Researcher: The target is the response regulator Rcp1 from Cytophagales, possibly one domain of it. Response regulators are signalling proteins that receive a phosphoryl group from a partner kinase. The binder is a nanobody of 117 residues, numbered straight along its chain.
Target sequence: MADDDADDRFLVKAALEDNRIKNPFVFFEDGENLLNYLFSIKDEPLPALLLLDLNMPKRDGRETLKLLRKDNRWKCIPIIIFSTSNAPEDIYSSYQLGADCYIIKPSNYEGLKQVLMSICKFWLGKDCEMD
Starting binder sequence: QVQLQESGGGLVQPGGSLRLSCAASGFTFSFSGHRWYRQAPGEEREFVAFISASGGSINYADSVKGRFTISRDNGKNTLYLQMNSLKPEDTAVYFCVALDIYGGLSWGQGTQVTVSS

The predicted pose of the binder on its target:
């Protein structure tokens, strides 16, 4: 997950723990730190899924998505845009840049737990590791 | 919440073709990613195909690659699965599934496909 808001990263981590989701999660402050991580894991398994915020400093989600889709190493990684924006322009442009899914961040913690469970089951299926 | 209703299932001979449809009712269909799953009796649900909301990202299970084609018509709020060169192993209940932009996960009721001589 790449997101510049420390509270959002904390709440996502708490929600994953409350859902008892055991899959490894790695958090980044921006798109540049995410890309640096991907460069660093040459022979390791790629992430099964990326959650990407749109509005981040240094390298925002749109720029990060565009770069990920151009590179043969990473173009097949499932990418979910996870944003507070419900603007149709943001949704449409994210899909044009190659997003697999767009999800609006919930306004409450119970909604966040539900969304993360839905993402895990839909995208990881039987690989969604739960207690 | 998106509501999904599958249709187009039936009995077909090996080597035949069927086209499944999944009609959606819900204002977020054009922004929702969709999957087809199938489940044979006594077995777990198996991934079949995925299509993104824009249609720009499409993936298939290896067992159906080259035989099945997923598509969508956002003007009709409908998801399609064209199944060609059907085999007895394709016999299952086929479900469509949507994940909407609010994180709502919706399943259809399923449509039976039977491939038998």
């Amino acid at each position: 997950m790449a997101d510049d808001d420390a509270d959002d990263r904390f709440l996502v981590k708490a929600a994953l723990e409350d859902n008892r989701i055991k899959n490894p999660f790695v958090f980044f402050e921006d798109g540049e730190n995410l890309l640096n991580y991907l460069f660093s894991i040459k022979d390791e398994p790629l992430p099964a899924l990326l959650l990407l915020d749109l509005n981040m400093p240094k390298r925002d989600g749109r720029e990060t998505l565009k770069l990920l889709r151009k590179d043969n190493r990473w173009k097949c990684i499932p990418i979910i845009i996870f944003s507070t924006s419900n603007a149709p322009e943001d949704i449409y442009s994210s899909y044009q840049l190659g997003a697999d899914c767009y999800i609006i961040k919930p306004s409450n913690y119970e909604g966040l737990k539900q969304v993360l469970m839905s993402i895990c089951k839909f995208w990881l299926g039987k690989d969604c590791e739960m207690d | 919440q998106v509501q999904l209703q599958e249709s187009g299932g039936g009995l077909v001979q090996p080597g035949g073709s069927l086209r499944l449809s999944c009609a959606a009712s819900g204002f977020t269909f054009s922004f929702s990613g969709h999957r087809w799953y199938r489940q044979a009796p006594g077995e777990e649900r198996e991934f079949v195909a995925f299509i993104s909301a824009s249609g720009g990202s499409i993936n298939y299970a290896d067992s159906v690659k080259g035989r099945f084609t997923i598509s969508r018509d956002n003007g009709k709020n409908t998801l399609y699965l064209q199944m060609n060169s059907l085999k007895p192993e394709d016999t299952a209940v086929y479900f469509c599934v949507a994940l909407d932009i609010y994180g709502g996960l919706s399943w259809g009721q399923g449509t039976q496909v039977t491939v038998s001589s």
How does the starting design sit?

Modeller: All three of its binding loops, the CDRs, touch the target. In CDR1, the binder's F31 packs against the target's I91 and makes a backbone hydrogen bond to Y95, while R35 packs on F122 and W123 and hydrogen-bonds to the backbone of F122. In CDR2, F50 covers F122 and W123, A53 and S54 lie against Y95, S52 touches D100, and S57 hydrogen-bonds to D100. In CDR3, V97, L99 and L105 pack on F122, with L99 also reaching C101 and I103, and L105 reaching S118. I101 pairs backbone to backbone with I104 and packs on it, as does Y102, and G103 makes a backbone hydrogen bond to S118.

Researcher: How far can these statements be trusted?

Modeller: Every structure and every effect on binding here is computed, taken from a structure prediction model's assessment of the interface; none is measured.

Researcher: The first variant pairs F31L in CDR1 with G103F in CDR3. Is this a gain-of-affinity pair of substitutions?

Modeller: No, it is predicted to reduce affinity, by a large margin, so the starting design stays the running best. F31 gives up an aromatic ring that packs on the target's I91, and G103 gives up the smallest residue at a spot bonded to S118. The model finds no dependable placement for the variant, so its new contacts can't be read. A bulky ring at 103 may crowd the surface, but the pair doesn't show which substitution does the harm.

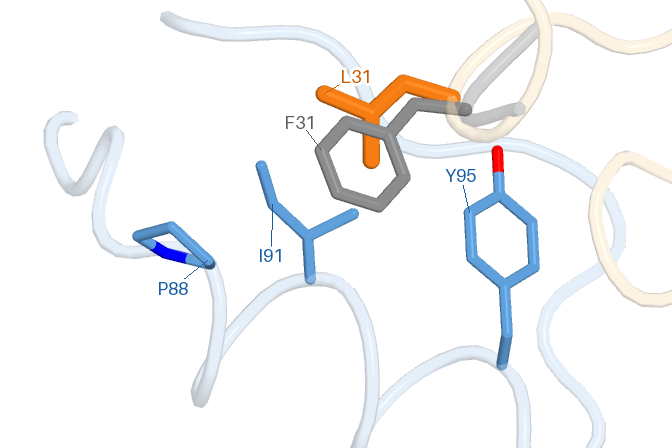
F31L laid onto the earlier design's pose, with the old side chain gray, the new one orange and the target's P88, I91 and Y95 blue. The close-ups each come from a single predicted structure, whose polar contacts are dashed; the text goes by what most predictions agree on, which may be fewer bonds.

Researcher: Next, F50H in CDR2 together with G103S in CDR3. Gain, loss or no change?

Modeller: Loss, and a large one by prediction; the running best is unchanged. F50 is a greasy ring resting on the target's F122 and W123. Histidine is smaller and more polar, which probably suits that aromatic patch less well. Serine at 103 is only a small enlargement of glycine. Again the pose is unreliable and the blame can't be divided.

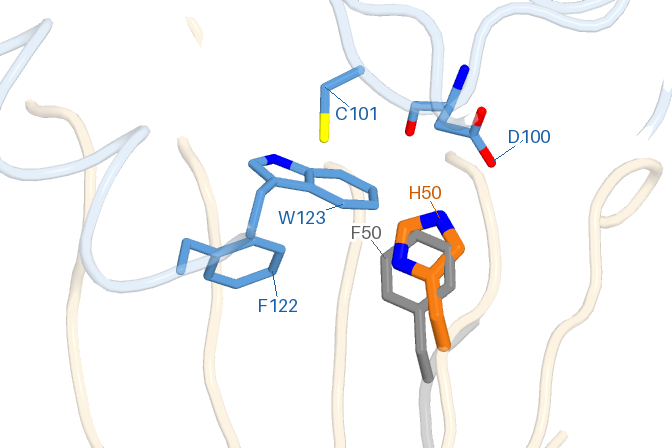
F50H in close-up, with the target's D100, C101, F122 and W123.

Researcher: Now a lone substitution in CDR3, I101F. Would you expect it to loosen this binder's hold on the target?

Modeller: Yes, the hold is expected to loosen, so I101 stays. In the running best, I101 packs on the target's I104 and pairs with it through the backbone. Phenylalanine is also hydrophobic, so lost greasiness is an unlikely cause; its larger, rigid ring may simply fit poorly. With no trustworthy pose for F101, that remains a guess.

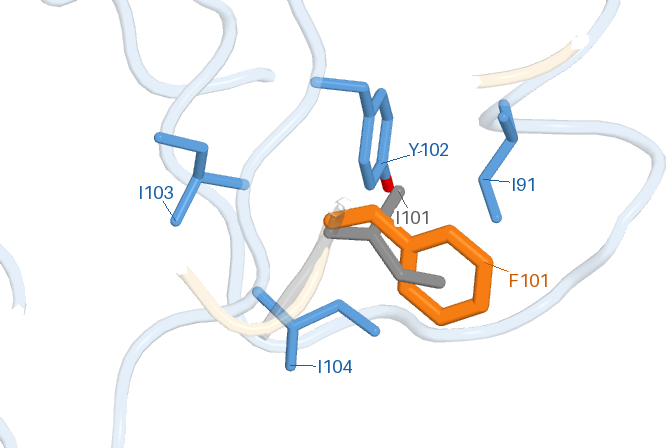
I101F in close-up, with the target's I91, Y102, I103 and I104.

Researcher: F31I and F50L go in together. Will they let the binder engage the target more strongly?

Modeller: No, less strongly, according to the prediction, and both phenylalanines are kept. F31 sits on the target's I91, and F50 on F122 and W123. Isoleucine and leucine are still hydrophobic but have no aromatic ring, so lost aromatic surface is a plausible reason. The new contacts can't be read with confidence, and the two losses can't be separated.

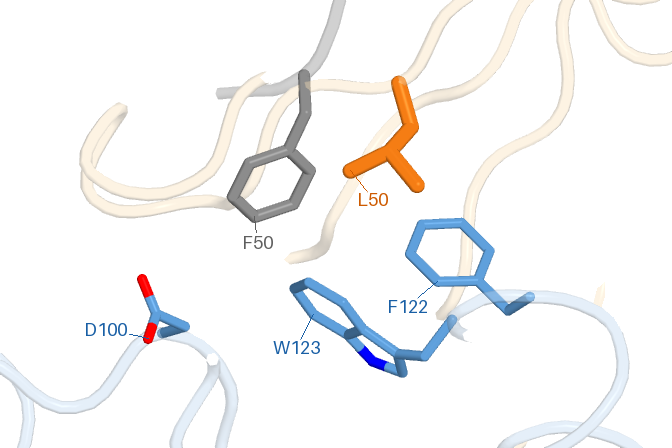
F50L in close-up, with the target's D100, F122 and W123.

Researcher: Back to position 101, with I101L. Is binding better after it, or not?

Modeller: Not better; it is predicted to be unchanged, and the running best keeps isoleucine. L101 retains the backbone pairing with the target's I104 and still packs on it, while also touching I91 and Y102. Leucine is an aliphatic side chain of the same size as isoleucine, which probably explains why it is tolerated where phenylalanine isn't.

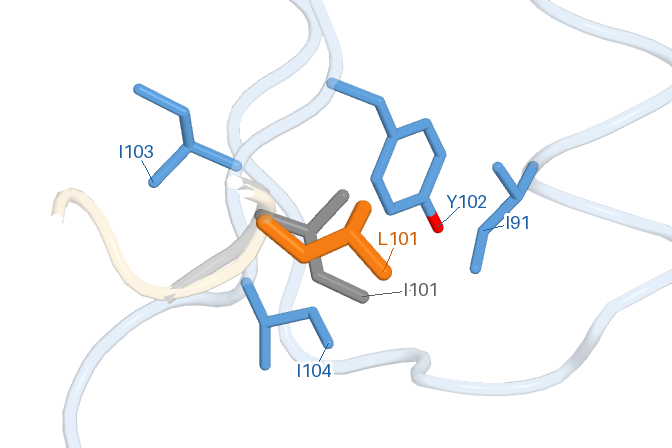
I101L in close-up, with the target's I91, Y102, I103 and I104.

Researcher: Two CDR2 serines change next, S52V and S57T. Were the binder to carry both, how would it fare against the running best?

Modeller: Likely worse than the reference, which therefore stands. Both serines are near the target's D100: S52 packs on it and S57 hydrogen-bonds to it. Valine can't hydrogen-bond through its side chain, so it may be a poor neighbour for a charged aspartate. Threonine keeps its hydroxyl but adds bulk. The pose is too uncertain to say which matters.

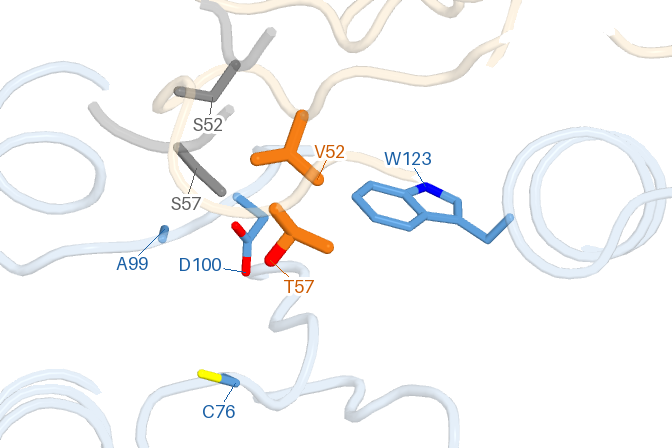
S52V and S57T in close-up, with the target's C76, A99, D100 and W123.

Researcher: G33S in CDR1 comes with S54N in CDR2. Is this a gain-of-affinity variant?

Modeller: Yes, affinity is predicted to improve, and this becomes the running best. G33 has almost no contact with the target, only a slight approach to F122. S33 hydrogen-bonds to Y95 and to the backbone of D100. N54 goes on packing against Y95 as S54 did. Nearby, F31 now also reaches P88, and S52 reaches Y95. The new polar contacts of S33 are a likely contributor, though the two substitutions aren't tested apart.

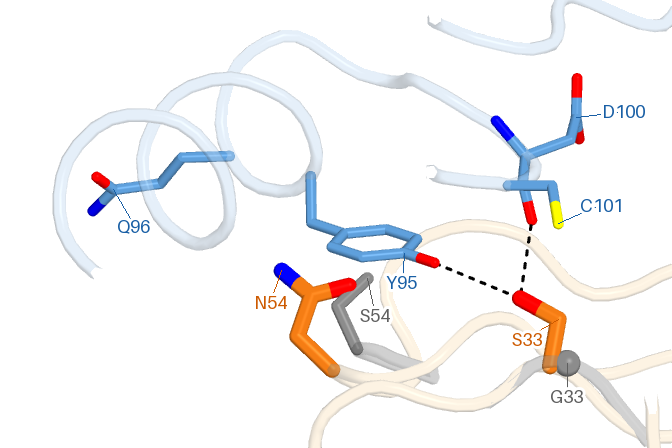
G33S and S54N in close-up, with the target's Y95, Q96, D100 and C101.

Researcher: On top of that, S57R in CDR2. Gain, loss or no change?

Modeller: Gain, by prediction, and S57R is carried forward. The serine makes one hydrogen bond to the target's D100. The arginine forms a salt bridge with D100, hydrogen-bonds to the backbone of K75, and packs on R69, G98 and D100. It also lies near the like charge of R69, which is a cost. The opposite charge of D100 probably outweighs it.

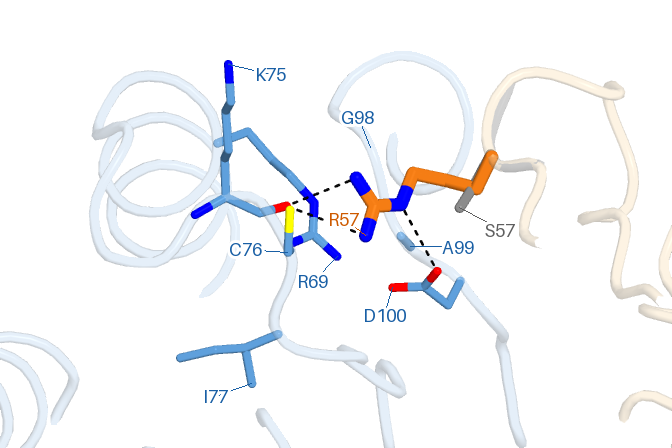
S57R in close-up, with the target's R69, K75, C76, I77, G98, A99 and D100.

Researcher: L105Y, in CDR3. Would you expect it to loosen the hold on the target?

Modeller: No, the hold is expected to stay about the same, and L105 remains in the running best. The leucine packs on the target's S118 and F122. The tyrosine keeps both and adds K121, yet the extra contact brings no predicted benefit. The position seems to accept either an aliphatic or an aromatic side chain.

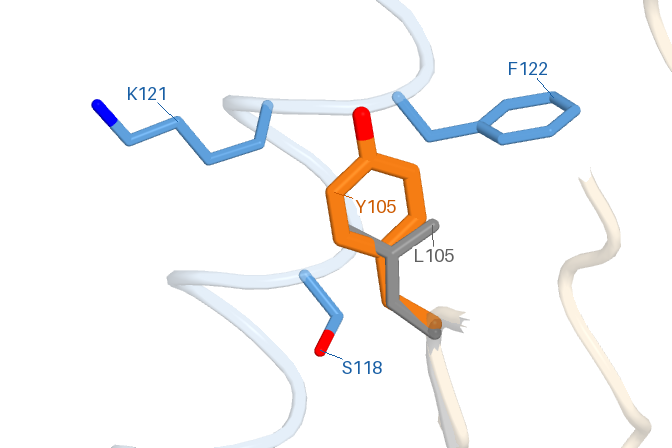
L105Y in close-up, with the target's S118, K121 and F122.

Researcher: S33M and F50H are combined. Will they let the binder engage the target more strongly?

Modeller: No, much less strongly in the prediction, so S33 and F50 both stay. M33 packs on the target's C101, F122 and W123, but the hydrogen bonds of S33 to Y95 and the D100 backbone are gone. H50 keeps only W123, where F50 also covers D100 and F122. F31 loses its backbone bond to Y95 as well. Lost polar contacts and a smaller greasy surface could both contribute; the variant doesn't separate them.

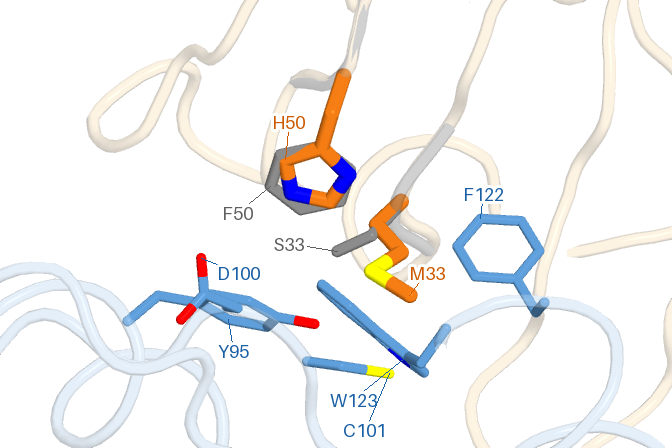
S33M and F50H in close-up, with the target's Y95, D100, C101, F122 and W123.

Researcher: Position 33 again, alone this time: S33N. Is binding better after it, or not?

Modeller: Not better; it is predicted to be worse, and serine stays. N33 still hydrogen-bonds to the backbone of D100 and packs on C101, F122 and W123, but it loses the bond to Y95. R57 gains a hydrogen bond to the backbone of C76. Against that, F31 no longer packs on P88, F50 on D100, or S52 on Y95. Asparagine is polar too, so its larger size is the likelier problem, perhaps by disturbing those neighbours.

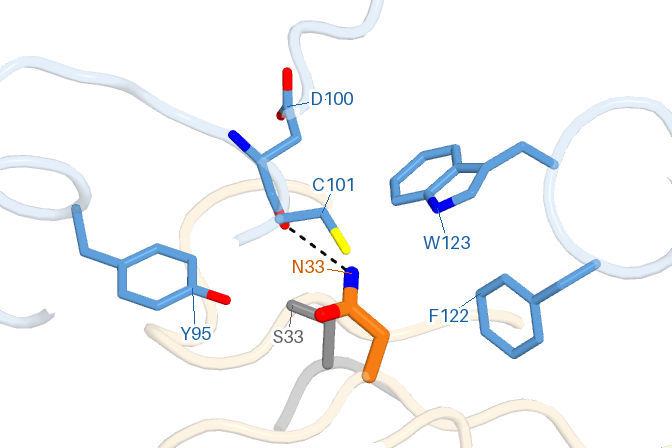
S33N in close-up, with the target's Y95, D100, C101, F122 and W123.

Researcher: R35K, in CDR1. Were the binder to carry it, how would it fare against the running best?

Modeller: Likely better than the reference, so K35 joins the running best. Both residues are positively charged, and both hydrogen-bond to the backbone of the target's F122 and pack on that residue. Lysine gives up the arginine's packing on W123. A lost contact doesn't explain a gain, so the listed contacts leave the cause open.

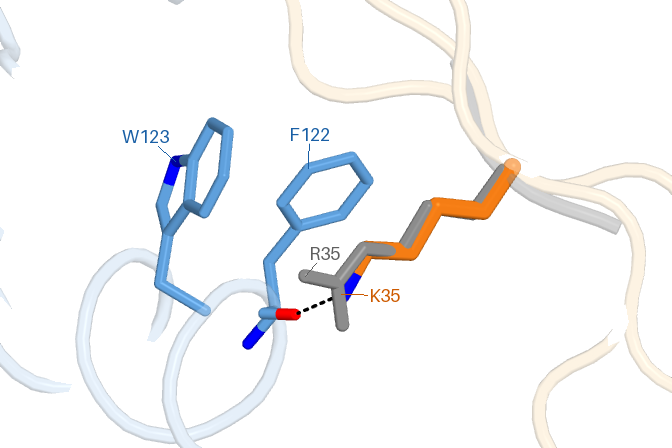
R35K in close-up, with the target's F122 and W123.

Researcher: Y102S, in CDR3. Is it a gain-of-affinity substitution?

Modeller: No, affinity is predicted to be unchanged, and Y102 is kept. The tyrosine packs on the target's I104, whereas the serine only grazes I103 and V115. Meanwhile I101 picks up contacts with I91 and the target's own Y102. Those may offset the lost ring, which suggests the tyrosine isn't essential.

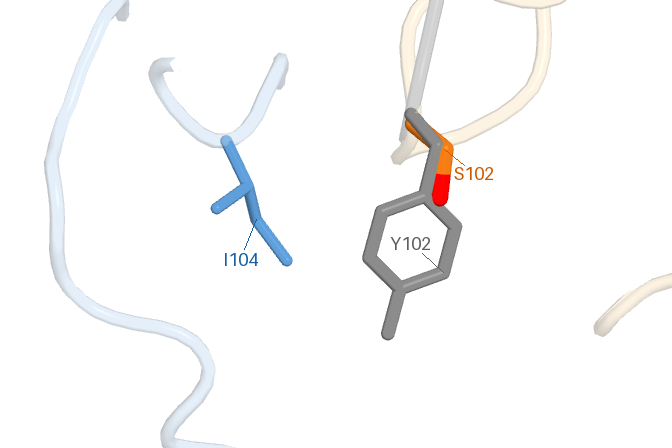
Y102S in close-up, with the target's I104.

Researcher: S33V goes in with R57Y. Gain, loss or no change?

Modeller: Loss, by prediction, and the running best holds. V33 packs on the target's C101 and F122 but can't keep the side-chain hydrogen bond to the D100 backbone. Y57 still packs on D100, without the arginine's salt bridge or its bond to K75. F31 also loses P88 and its backbone bond to Y95, and F50 loses D100, while I101 gains I91 and Y102. The missing charge at 57 is a plausible cause, but not an isolated one.

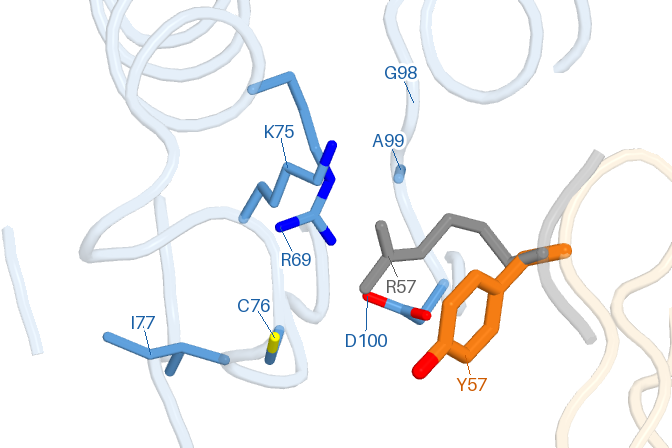
R57Y in close-up, with the target's R69, K75, C76, I77, G98, A99 and D100.

Researcher: S32G in CDR1 is paired with R57L in CDR2. Would you expect this to loosen the binder's hold?

Modeller: Yes, it is expected to loosen greatly, and neither substitution is kept. Position 32 has no steady target contact before or after. L57 packs only on D100, losing the salt bridge, the bond to K75 and the packing on R69 and G98. F31, F50 and S52 also lose contacts with P88, D100 and Y95 respectively. An uncharged side chain beside D100 is the likelier culprit, though S32G could still matter indirectly.

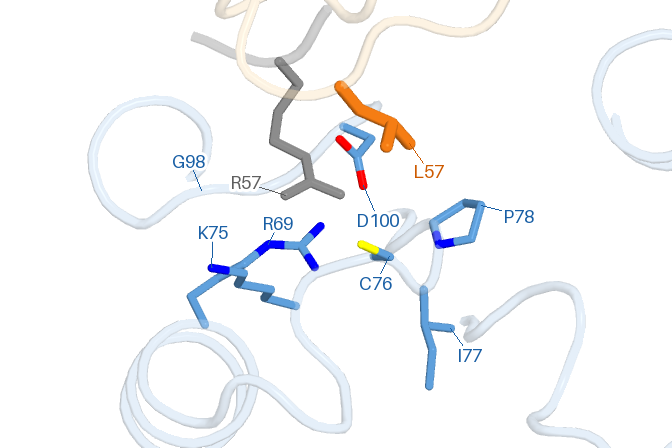
R57L in close-up, with the target's R69, K75, C76, I77, P78, G98 and D100.

Researcher: Which design stands as the overall best?

Modeller: The one carrying G33S, S54N, S57R and R35K. It is predicted to bind far better than the starting design, with a confidently modelled interface.
Final binder sequence: QVQLQESGGGLVQPGGSLRLSCAASGFTFSFSSHKWYRQAPGEEREFVAFISANGGRINYADSVKGRFTISRDNGKNTLYLQMNSLKPEDTAVYFCVALDIYGGLSWGQGTQVTVSS

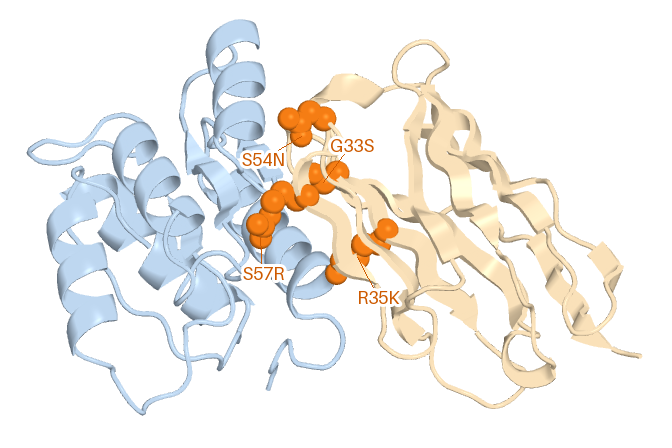
The whole final complex, with the target pale blue, the binder pale orange and the side chains that differ from the start as orange spheres.

Researcher: So what does this target want from a binder?

Modeller: The predictions favor aromatic rings at 31 and 50, over the target's P88, I91 and Y92 and over F122 and W123. Every replacement tried there scores worse, though always alongside another change. They favor a small, polar serine at 33: asparagine alone is worse, and methionine and valine are worse in pairs. At 57, a positive charge facing D100 is the clearest gain, and uncharged replacements do worse in combination. Lysine at 35 is preferred to arginine, for reasons the contacts don't show.

In CDR3, position 101 wants an aliphatic side chain against I104, not a phenylalanine. Positions 102 and 105 are more forgiving. Glycine at 103 is best left alone, since both variants that change it fare far worse, though neither isolates it. The same caution covers S52. N54 belongs to a favorable pair, but its own share is unknown.